# A nanobody against a HicB family antitoxin

Target, a HicB family antitoxin of a type II toxin-antitoxin system: MNRQYTLQYWLDDDWYVGRLLEVPGVFSQAPTLEELKENIKEVYQLMMEDELEDLMLKNKDFKELELTI

Starting nanobody: QVQLQESGGGLVQPGGSLRLSCTASESLSGIVIMGWYRQISGKERELVARIKIGIDKTDYSDSVKGRFTITRDNTKNTVYLQMNSLKRGDTAVYYCNAKLAMTSPIADIWGQGTQVTVSS

Predicted starting complex, target first:
């Protein structure tokens, strides 16, 4: 499932610091933007692991997305 | 480097209660998920309970749901596991785990473990 997210990022002391706008609790930092993107994807998967399971079990206004990670 | 210190394990009778503590050496604000795993002798480590720090959401394994409760105290950088109605099958080494978001790559940190023994 694919879903588009907004990565907000900035530089702090030569590190890229970032977070997903749409998903609370998904944040990270890295020395390069590409590493930040990889870190953010991993944090997202950790945060959403049970959320996706809960969503499927409750299945109300269930949206299906294709996530390319 | 973040370190985790567990405490509160021990020997308890079936039906009894214990409270485990896990204190982080730094603020919980850089932690995405903090939780408890256990290793029953001869088996692989398994999830017991976890809390997603930024959204304060808890998850429990089916085997402990309704009996165990995970909570946190940000002022003490500590997560607790209240274990009630303990059974012999809960005997294990309990490990605190934290998944750090502000490292690159992201880090998976474990405590040393604390023994919980449920025995008559």
């Amino acid at each position: 499932m694919n879903r588009q997210y907004t990565l907000q990022y900035w530089l702090d002391d030569d590190w890229y610091v970032g977070r997903l706008l749409e998903v609370p609790g998904v944040f990270s930092q890295a020395p390069t933007l590409e590493e930040l993107k990889e870190n953010i994807k991993e944090v997202y998967q950790l945060m959403m692991e049970d959320e996706l399971e809960d969503l499927m079990l409750k299945n109300k206004d269930f949206k299906e997305l294709e996530l390319t990670i | 480097q973040v370190q985790l210190q567990e405490s509160g394990g021990g020997l308890v009778q079936p039906g009894g209660s214990l409270r485990l503590s896990c204190t982080a050496s730094e603020s919980l604000s850089g932690i995405v998920i903090m939780g408890w795993y256990r290793q029953i002798s001869g088996k692989e480590r398994e999830l017991v309970a976890r809390i997603k720090i930024g959204i304060d959401k808890t998850d429990y394994s089916d085997s402990v749901k309704g009996r165990f409760t995970i909570t946190r105290d940000n002022t003490k950088n500590t997560v607790y596991l209240q274990m009630n109605s303990l059974k012999r099958g809960d005997t294990a080494v309990y490990y605190c785990n934290a998944k750090l978001a502000m490292t690159s790559p992201i880090a998976d940190i474990w405590g040393q473990g604390t023994q919980v023994t449920v025995s008559s």

The site combined a helical stretch of the target, from E35 to D54, with its F27–A30 strand. The nanobody's CDR3 lay against the strand and N39, E42 and V43, while CDR1 and CDR2 met L46, M47 and the acidic E49 and D50. Numbering is sequential along each chain, without an antibody scheme.

All structures were modelled, and each change in binding is a computed judgment of the interface, not a measurement. Every step edited the parent, the best design up to that point.

## CDR2 and CDR1 around target M47

The first step was I55F/D59I. In CDR2, I55 had packed on target P24 and M47, and D59 had sat against the like charge of target D50. The pair was predicted to strengthen binding and became the parent. F55 reached target V23, M47 and M48, while I59 only grazed target D54. Broader nonpolar contact and relief of repulsion were both plausible, but could not be separated.

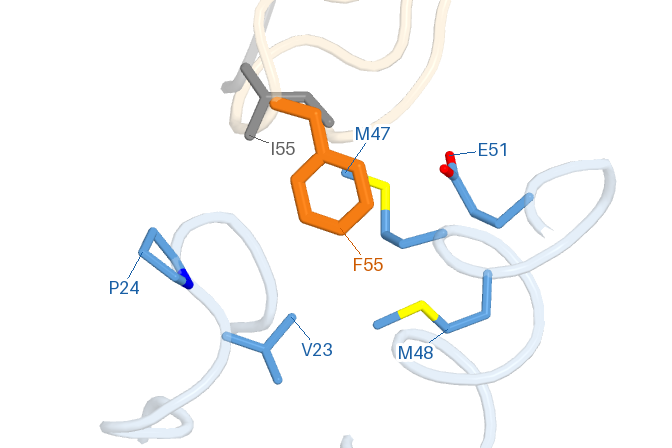
I55F near target V23, P24, M47 and M48, with the old side chain gray, the new one orange and target residues blue. Only one of the repeated predictions is pictured each time, with dashes for its possible hydrogen bonds; the text counts only contacts that most of the models share.

V32M/A101N changed two residues resting on target F27; V32 also touched V43, and A101 made a backbone hydrogen bond to S28. This was computed to be unfavorable. M32 traded target F27 for L46 and M47, and N101 added a hydrogen bond to the F27 backbone. The contacts offered no clear explanation.

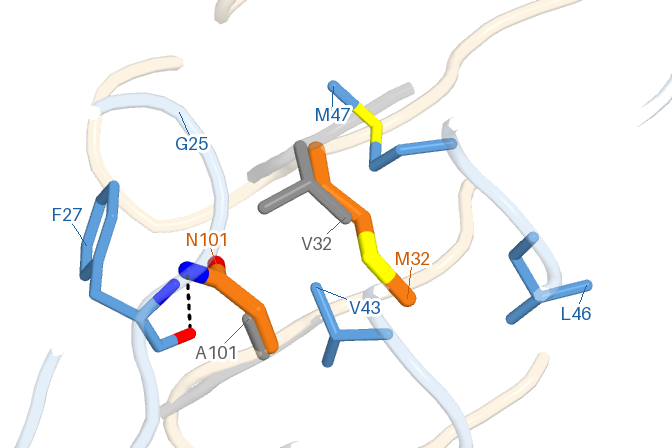
V32M/A101N with target F27, V43, L46 and M47.

I31P altered a CDR1 residue that had only brushed target F27. It was predicted to weaken binding greatly. P31 packed on F27, but its neighbor V32 lost target F27 and V43, suggesting that proline's constrained backbone had reshaped the loop.

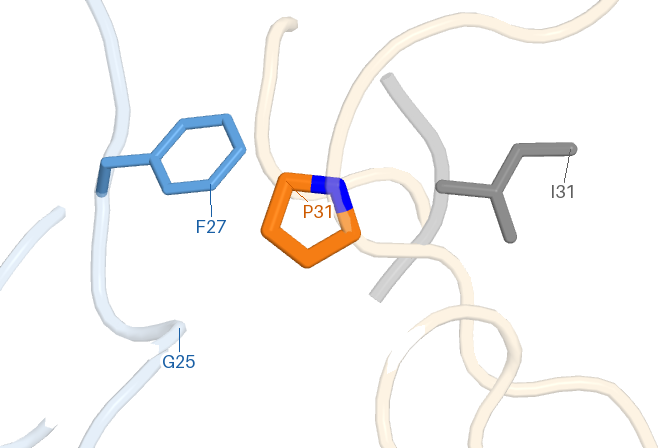
I31P beside target G25 and F27.

## CDR3 between strand and helix

A101P/M102W replaced the residues that packed along target F27–Q29 and made backbone hydrogen bonds to S28 and Q29. The model found this strongly unfavorable and could not place the nanobody with confidence. Proline lacks an amide hydrogen and may have disrupted the strand pairing, though the tryptophan could also have contributed.

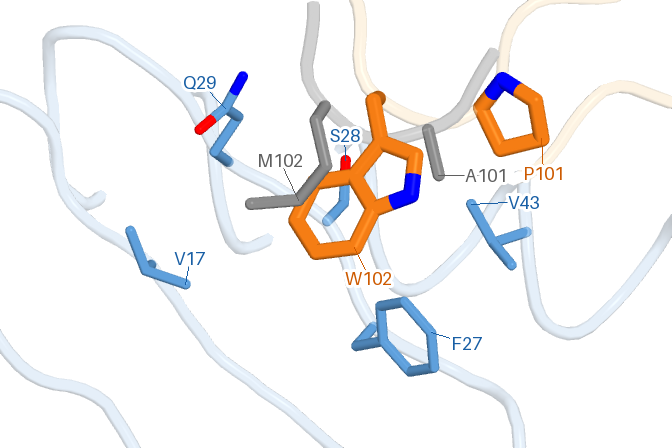
A101P/M102W with target V17, F27, S28 and Q29.

A101P/I106V combined that proline, in place of the alanine on target F27 and S28, with a shortening of I106, which packed on target N39, E42 and V43. Predicted binding weakened sharply, again without a reliable pose. Either edit could have been responsible.

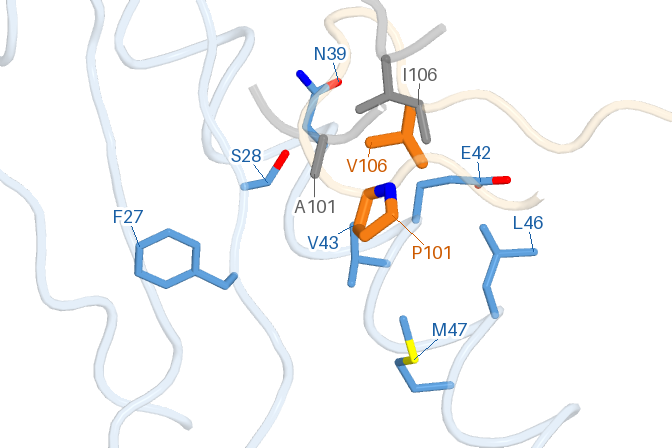
A101P/I106V with target F27, S28, N39, E42 and V43.

In F55H/I106E, the outgoing phenylalanine had covered target V23, M47 and M48, and the isoleucine N39, E42 and V43. The pair was computed to be highly unfavorable, and its placement was uncertain. Both nonpolar contacts had been made polar, and the glutamate would probably have faced target E42.

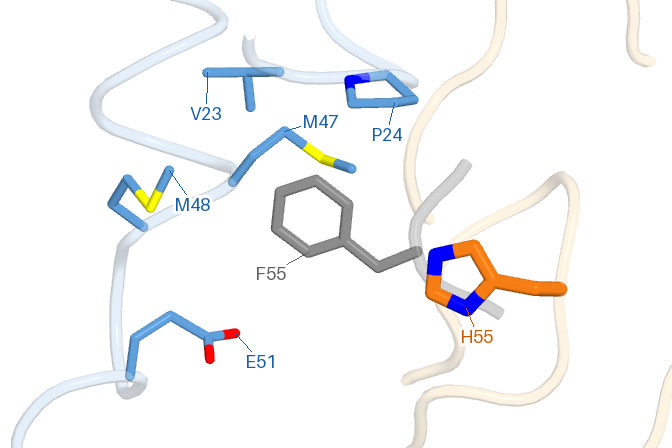
F55H, laid onto the parent's pose, near target V23, M47 and M48.

S104A/I106A trimmed I106, on the target helix, along with S104, which touched target W15 and A30 and hydrogen-bonded to N39. A large loss of binding was predicted. No dependable complex emerged, perhaps because a hydroxyl and much of the helix packing went together.

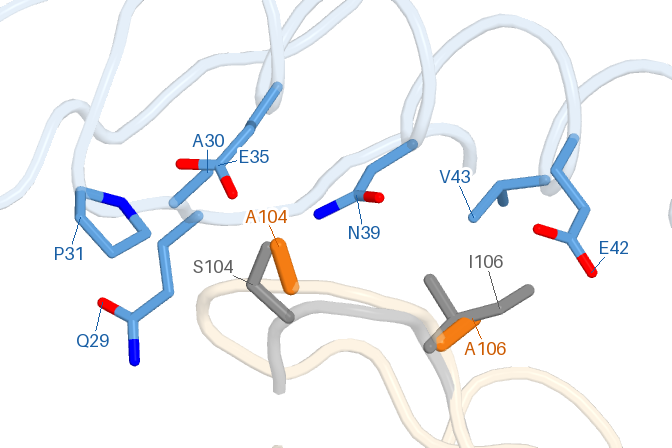
S104A/I106A, laid onto the parent's pose, near target A30, N39, E42 and V43.

S104Y edited that serine alone, exchanging its contacts with target W15, A30 and N39 for those of an aromatic side chain. It was computed to be favorable and was carried forward. Y104 packed on target A30, P31, E35 and N39 and hydrogen-bonded to E38. The ring probably covered surface beyond serine's reach while still offering a hydroxyl to the acidic helix.

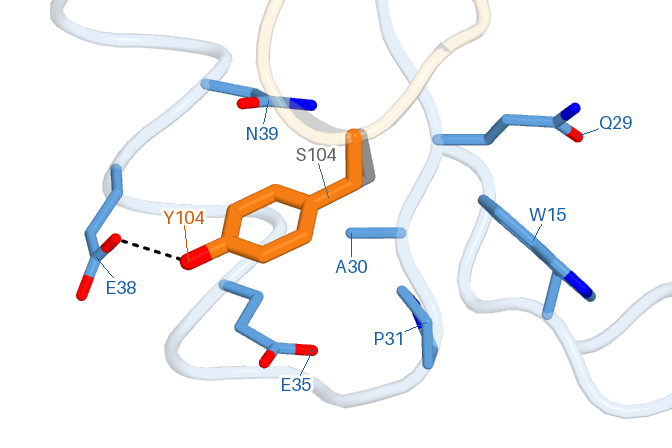
S104Y among target A30, P31, E35, E38 and N39.

M102W enlarged the methionine lying along target F27, S28 and Q29. The edit was predicted to weaken binding. W102 kept those contacts and added target V17, while binder V32 shifted from target F27 to M47. A rigid indole may have fitted the strand less well than flexible methionine.

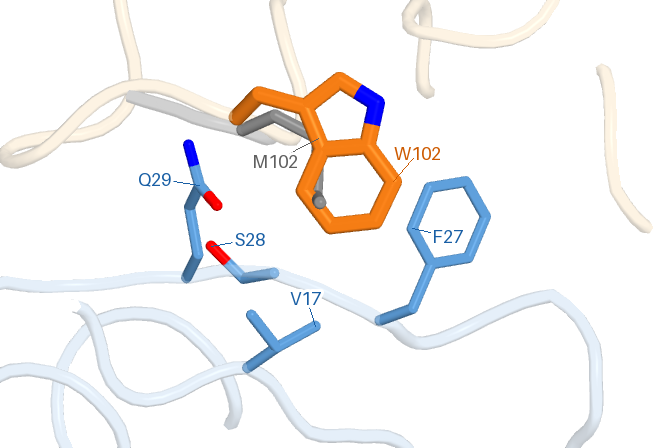
M102W against target V17, F27, S28 and Q29.

## Contacts near target G25 and along the helix

V32A/G54A shortened the valine on target F27 and V43 and added a methyl to a CDR2 glycine that skimmed target P24, G25 and M47. Binding was predicted to strengthen, making this the parent. A54 and F55 both packed on target G25, although A32 barely reached M47 and binder I33 lost it. CDR2 may have seated more closely, but neither edit was tested alone.

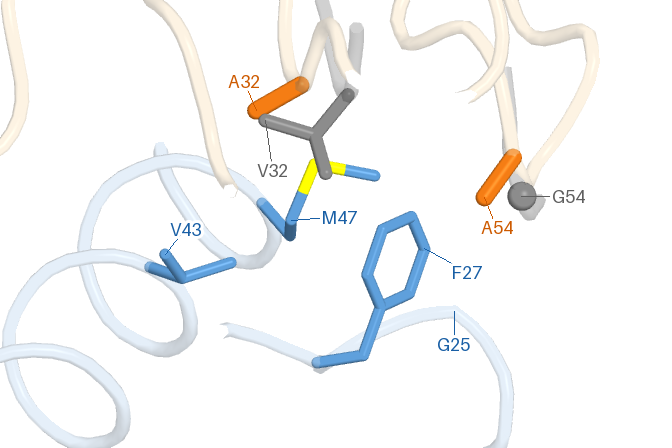
V32A/G54A with target G25, F27, V43 and M47.

P105S/I106L replaced a proline at the fringe of target N39 and the isoleucine on N39, E42 and V43. It was computed to be very unfavorable, with no trustworthy pose. Losing proline may have loosened CDR3, or leucine's different branching may have fitted poorly.

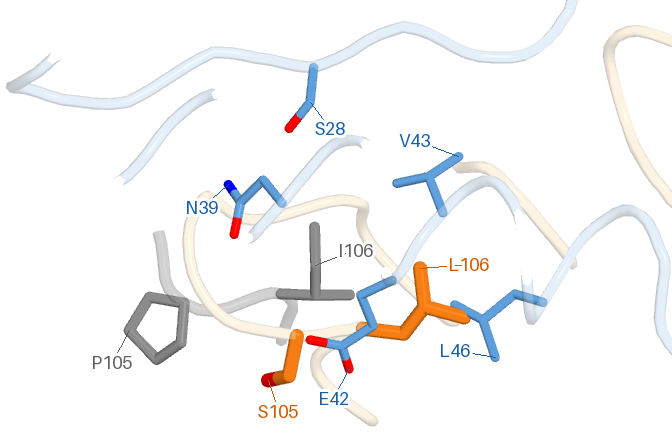
P105S/I106L, laid onto the parent's pose, near target N39, E42 and V43.

I106T changed only the isoleucine on target N39, E42 and V43. Predicted binding fell steeply. T106 kept N39 and E42 but lost V43, which binder A101 now touched. Threonine is also beta-branched, so branching alone seemed insufficient without isoleucine's nonpolar bulk.

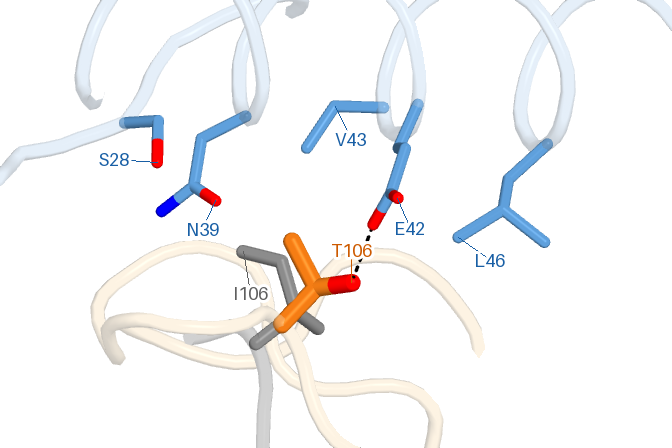
I106T against target N39, E42 and V43.

F55E put an acid in place of the ring on target V23, G25, M47 and M48. This was computed to be unfavorable. E55 retained only M47 and lay near target E51, and binder A54 lost G25. Lost packing and charge repulsion were the likely costs.

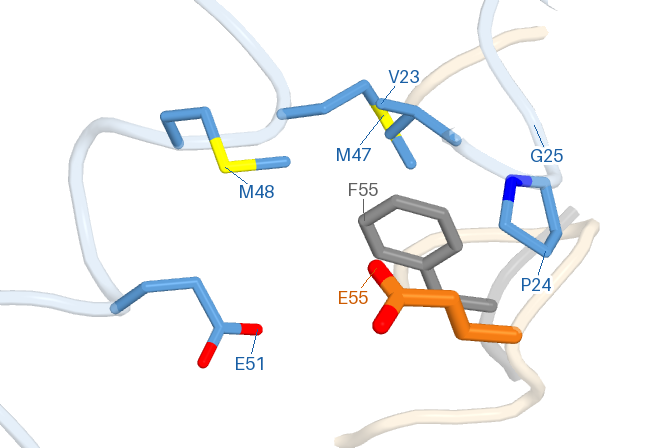
F55E with target V23, G25, M47, M48 and E51.

## CDR3 and its CDR1 neighbors

M102W was tried on the parent now carrying A32 and A54, where methionine still lay along target F27–Q29. It was again predicted to weaken binding. W102 added target V17 and kept the backbone bond to Q29. With no contacts lost, the cause remained unclear, but the earlier shift of V32 could not have been the whole explanation.

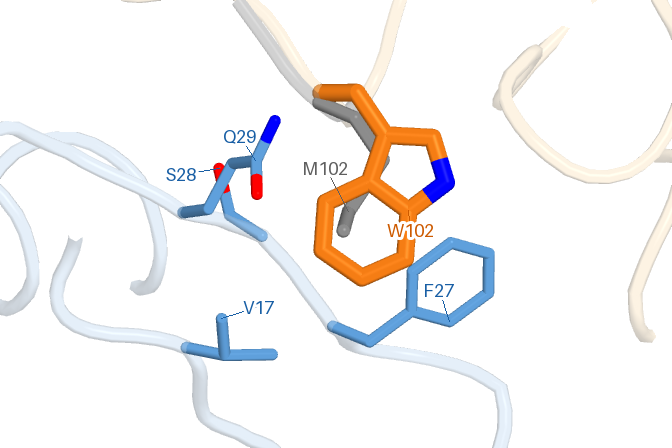
M102W beside target V17 and F27–Q29.

S29N/T103V changed a CDR1 serine that just reached target F27 and a CDR3 threonine with a backbone hydrogen bond to target N39. The pair was computed to be unfavorable. Both contacts persisted, but binder R50 lost its salt bridge to target E49, so any cost may have been indirect.

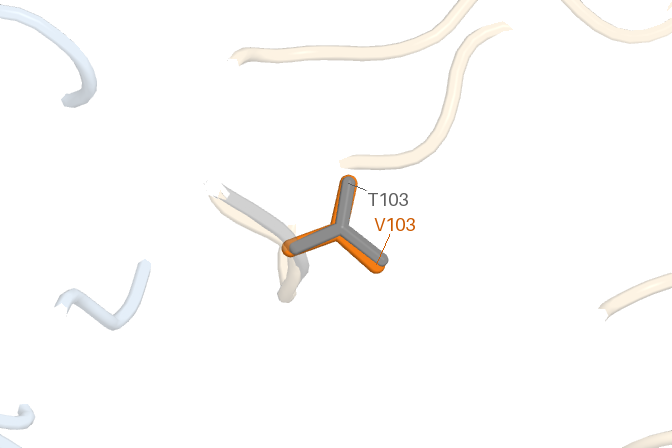
T103V, with no target residue close enough to be drawn.

Y104R replaced the tyrosine that packed on target A30, P31, E35 and N39 and bonded to E38. It was predicted to weaken binding severely. Yet R104 formed salt bridges with E35 and E38, hydrogen-bonded to N39 and still touched A30 and P31. The contacts did not account for the loss, though exposed salt bridges may have been poor compensation for a flat ring.

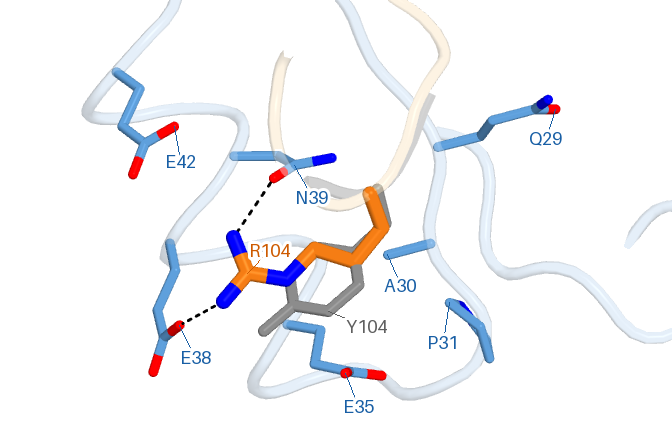
Y104R among target A30, P31, E35, E38 and N39.

T103D/I106F edited the threonine backbone-bonded to target N39 and the isoleucine on N39, E42 and V43. The computed effect was strongly unfavorable, and the binding mode was unresolved. Aspartate brought negative charge toward an acidic helix, and phenylalanine may have been too bulky.

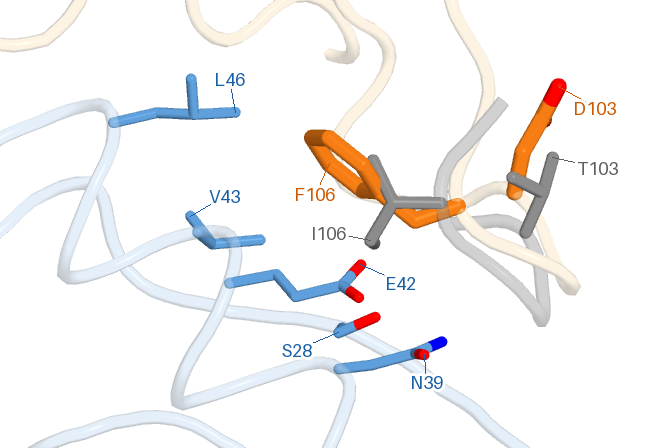
T103D/I106F near target N39, E42 and V43.

I33P/Y104R replaced CDR1's contact with target L46 and the tyrosine spanning target A30, P31 and E35–N39. Much weaker binding was predicted, and the model settled on no convincing pose. The arginine had been costly alone, so the proline's share was unknown.

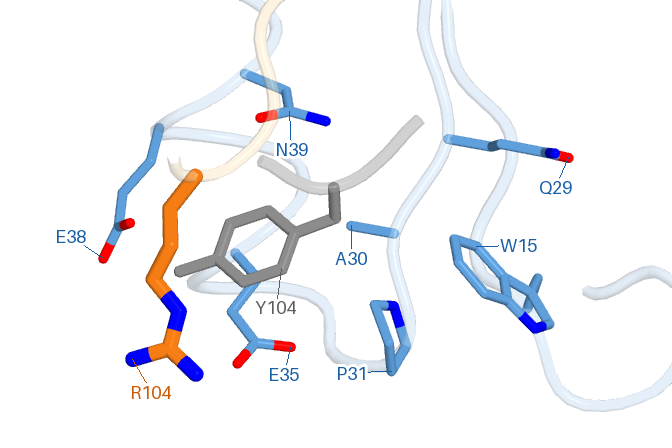
Y104R, laid onto the parent's pose, near target A30, P31, E35, E38 and N39.

## What the target wants from a binder

The best design carried V32A/G54A/I55F/D59I/S104Y: QVQLQESGGGLVQPGGSLRLSCTASESLSGIAIMGWYRQISGKERELVARIKIAFDKTIYSDSVKGRFTITRDNTKNTVYLQMNSLKRGDTAVYYCNAKLAMTYPIADIWGQGTQVTVSS

It was predicted to bind far better than the starting nanobody, with moderate confidence in the modelled interface.

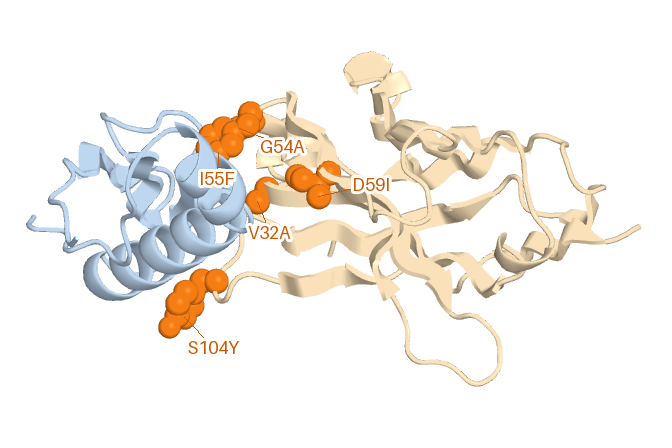
The final complex, with the target pale blue, the nanobody pale orange and side chains differing from the start as orange spheres.

The predictions favored a CDR3 with A101 and M102 backbone-bonded to the target strand, tyrosine at 104 across target A30, P31 and the adjoining helix, and isoleucine at 106 on target V43. Every variant that replaced I106 was computed to be much worse, although only threonine was tested alone.

In CDR2 they favored a nonpolar ring at 55 on target V23, G25, M47 and M48. The best design also had alanines at 32 and 54 and no acid at 59, each adopted as half of a pair. Its I33 and K99 covered target L46, while R50, K52 and K57 paired with target E49, D50, E51 and D54.

The predictions argued against acids facing this acidic surface, tryptophan at 102, arginine at 104 and proline at 31, and, less certainly, proline at 101. Added contacts, even salt bridges, did not by themselves bring stronger predicted binding.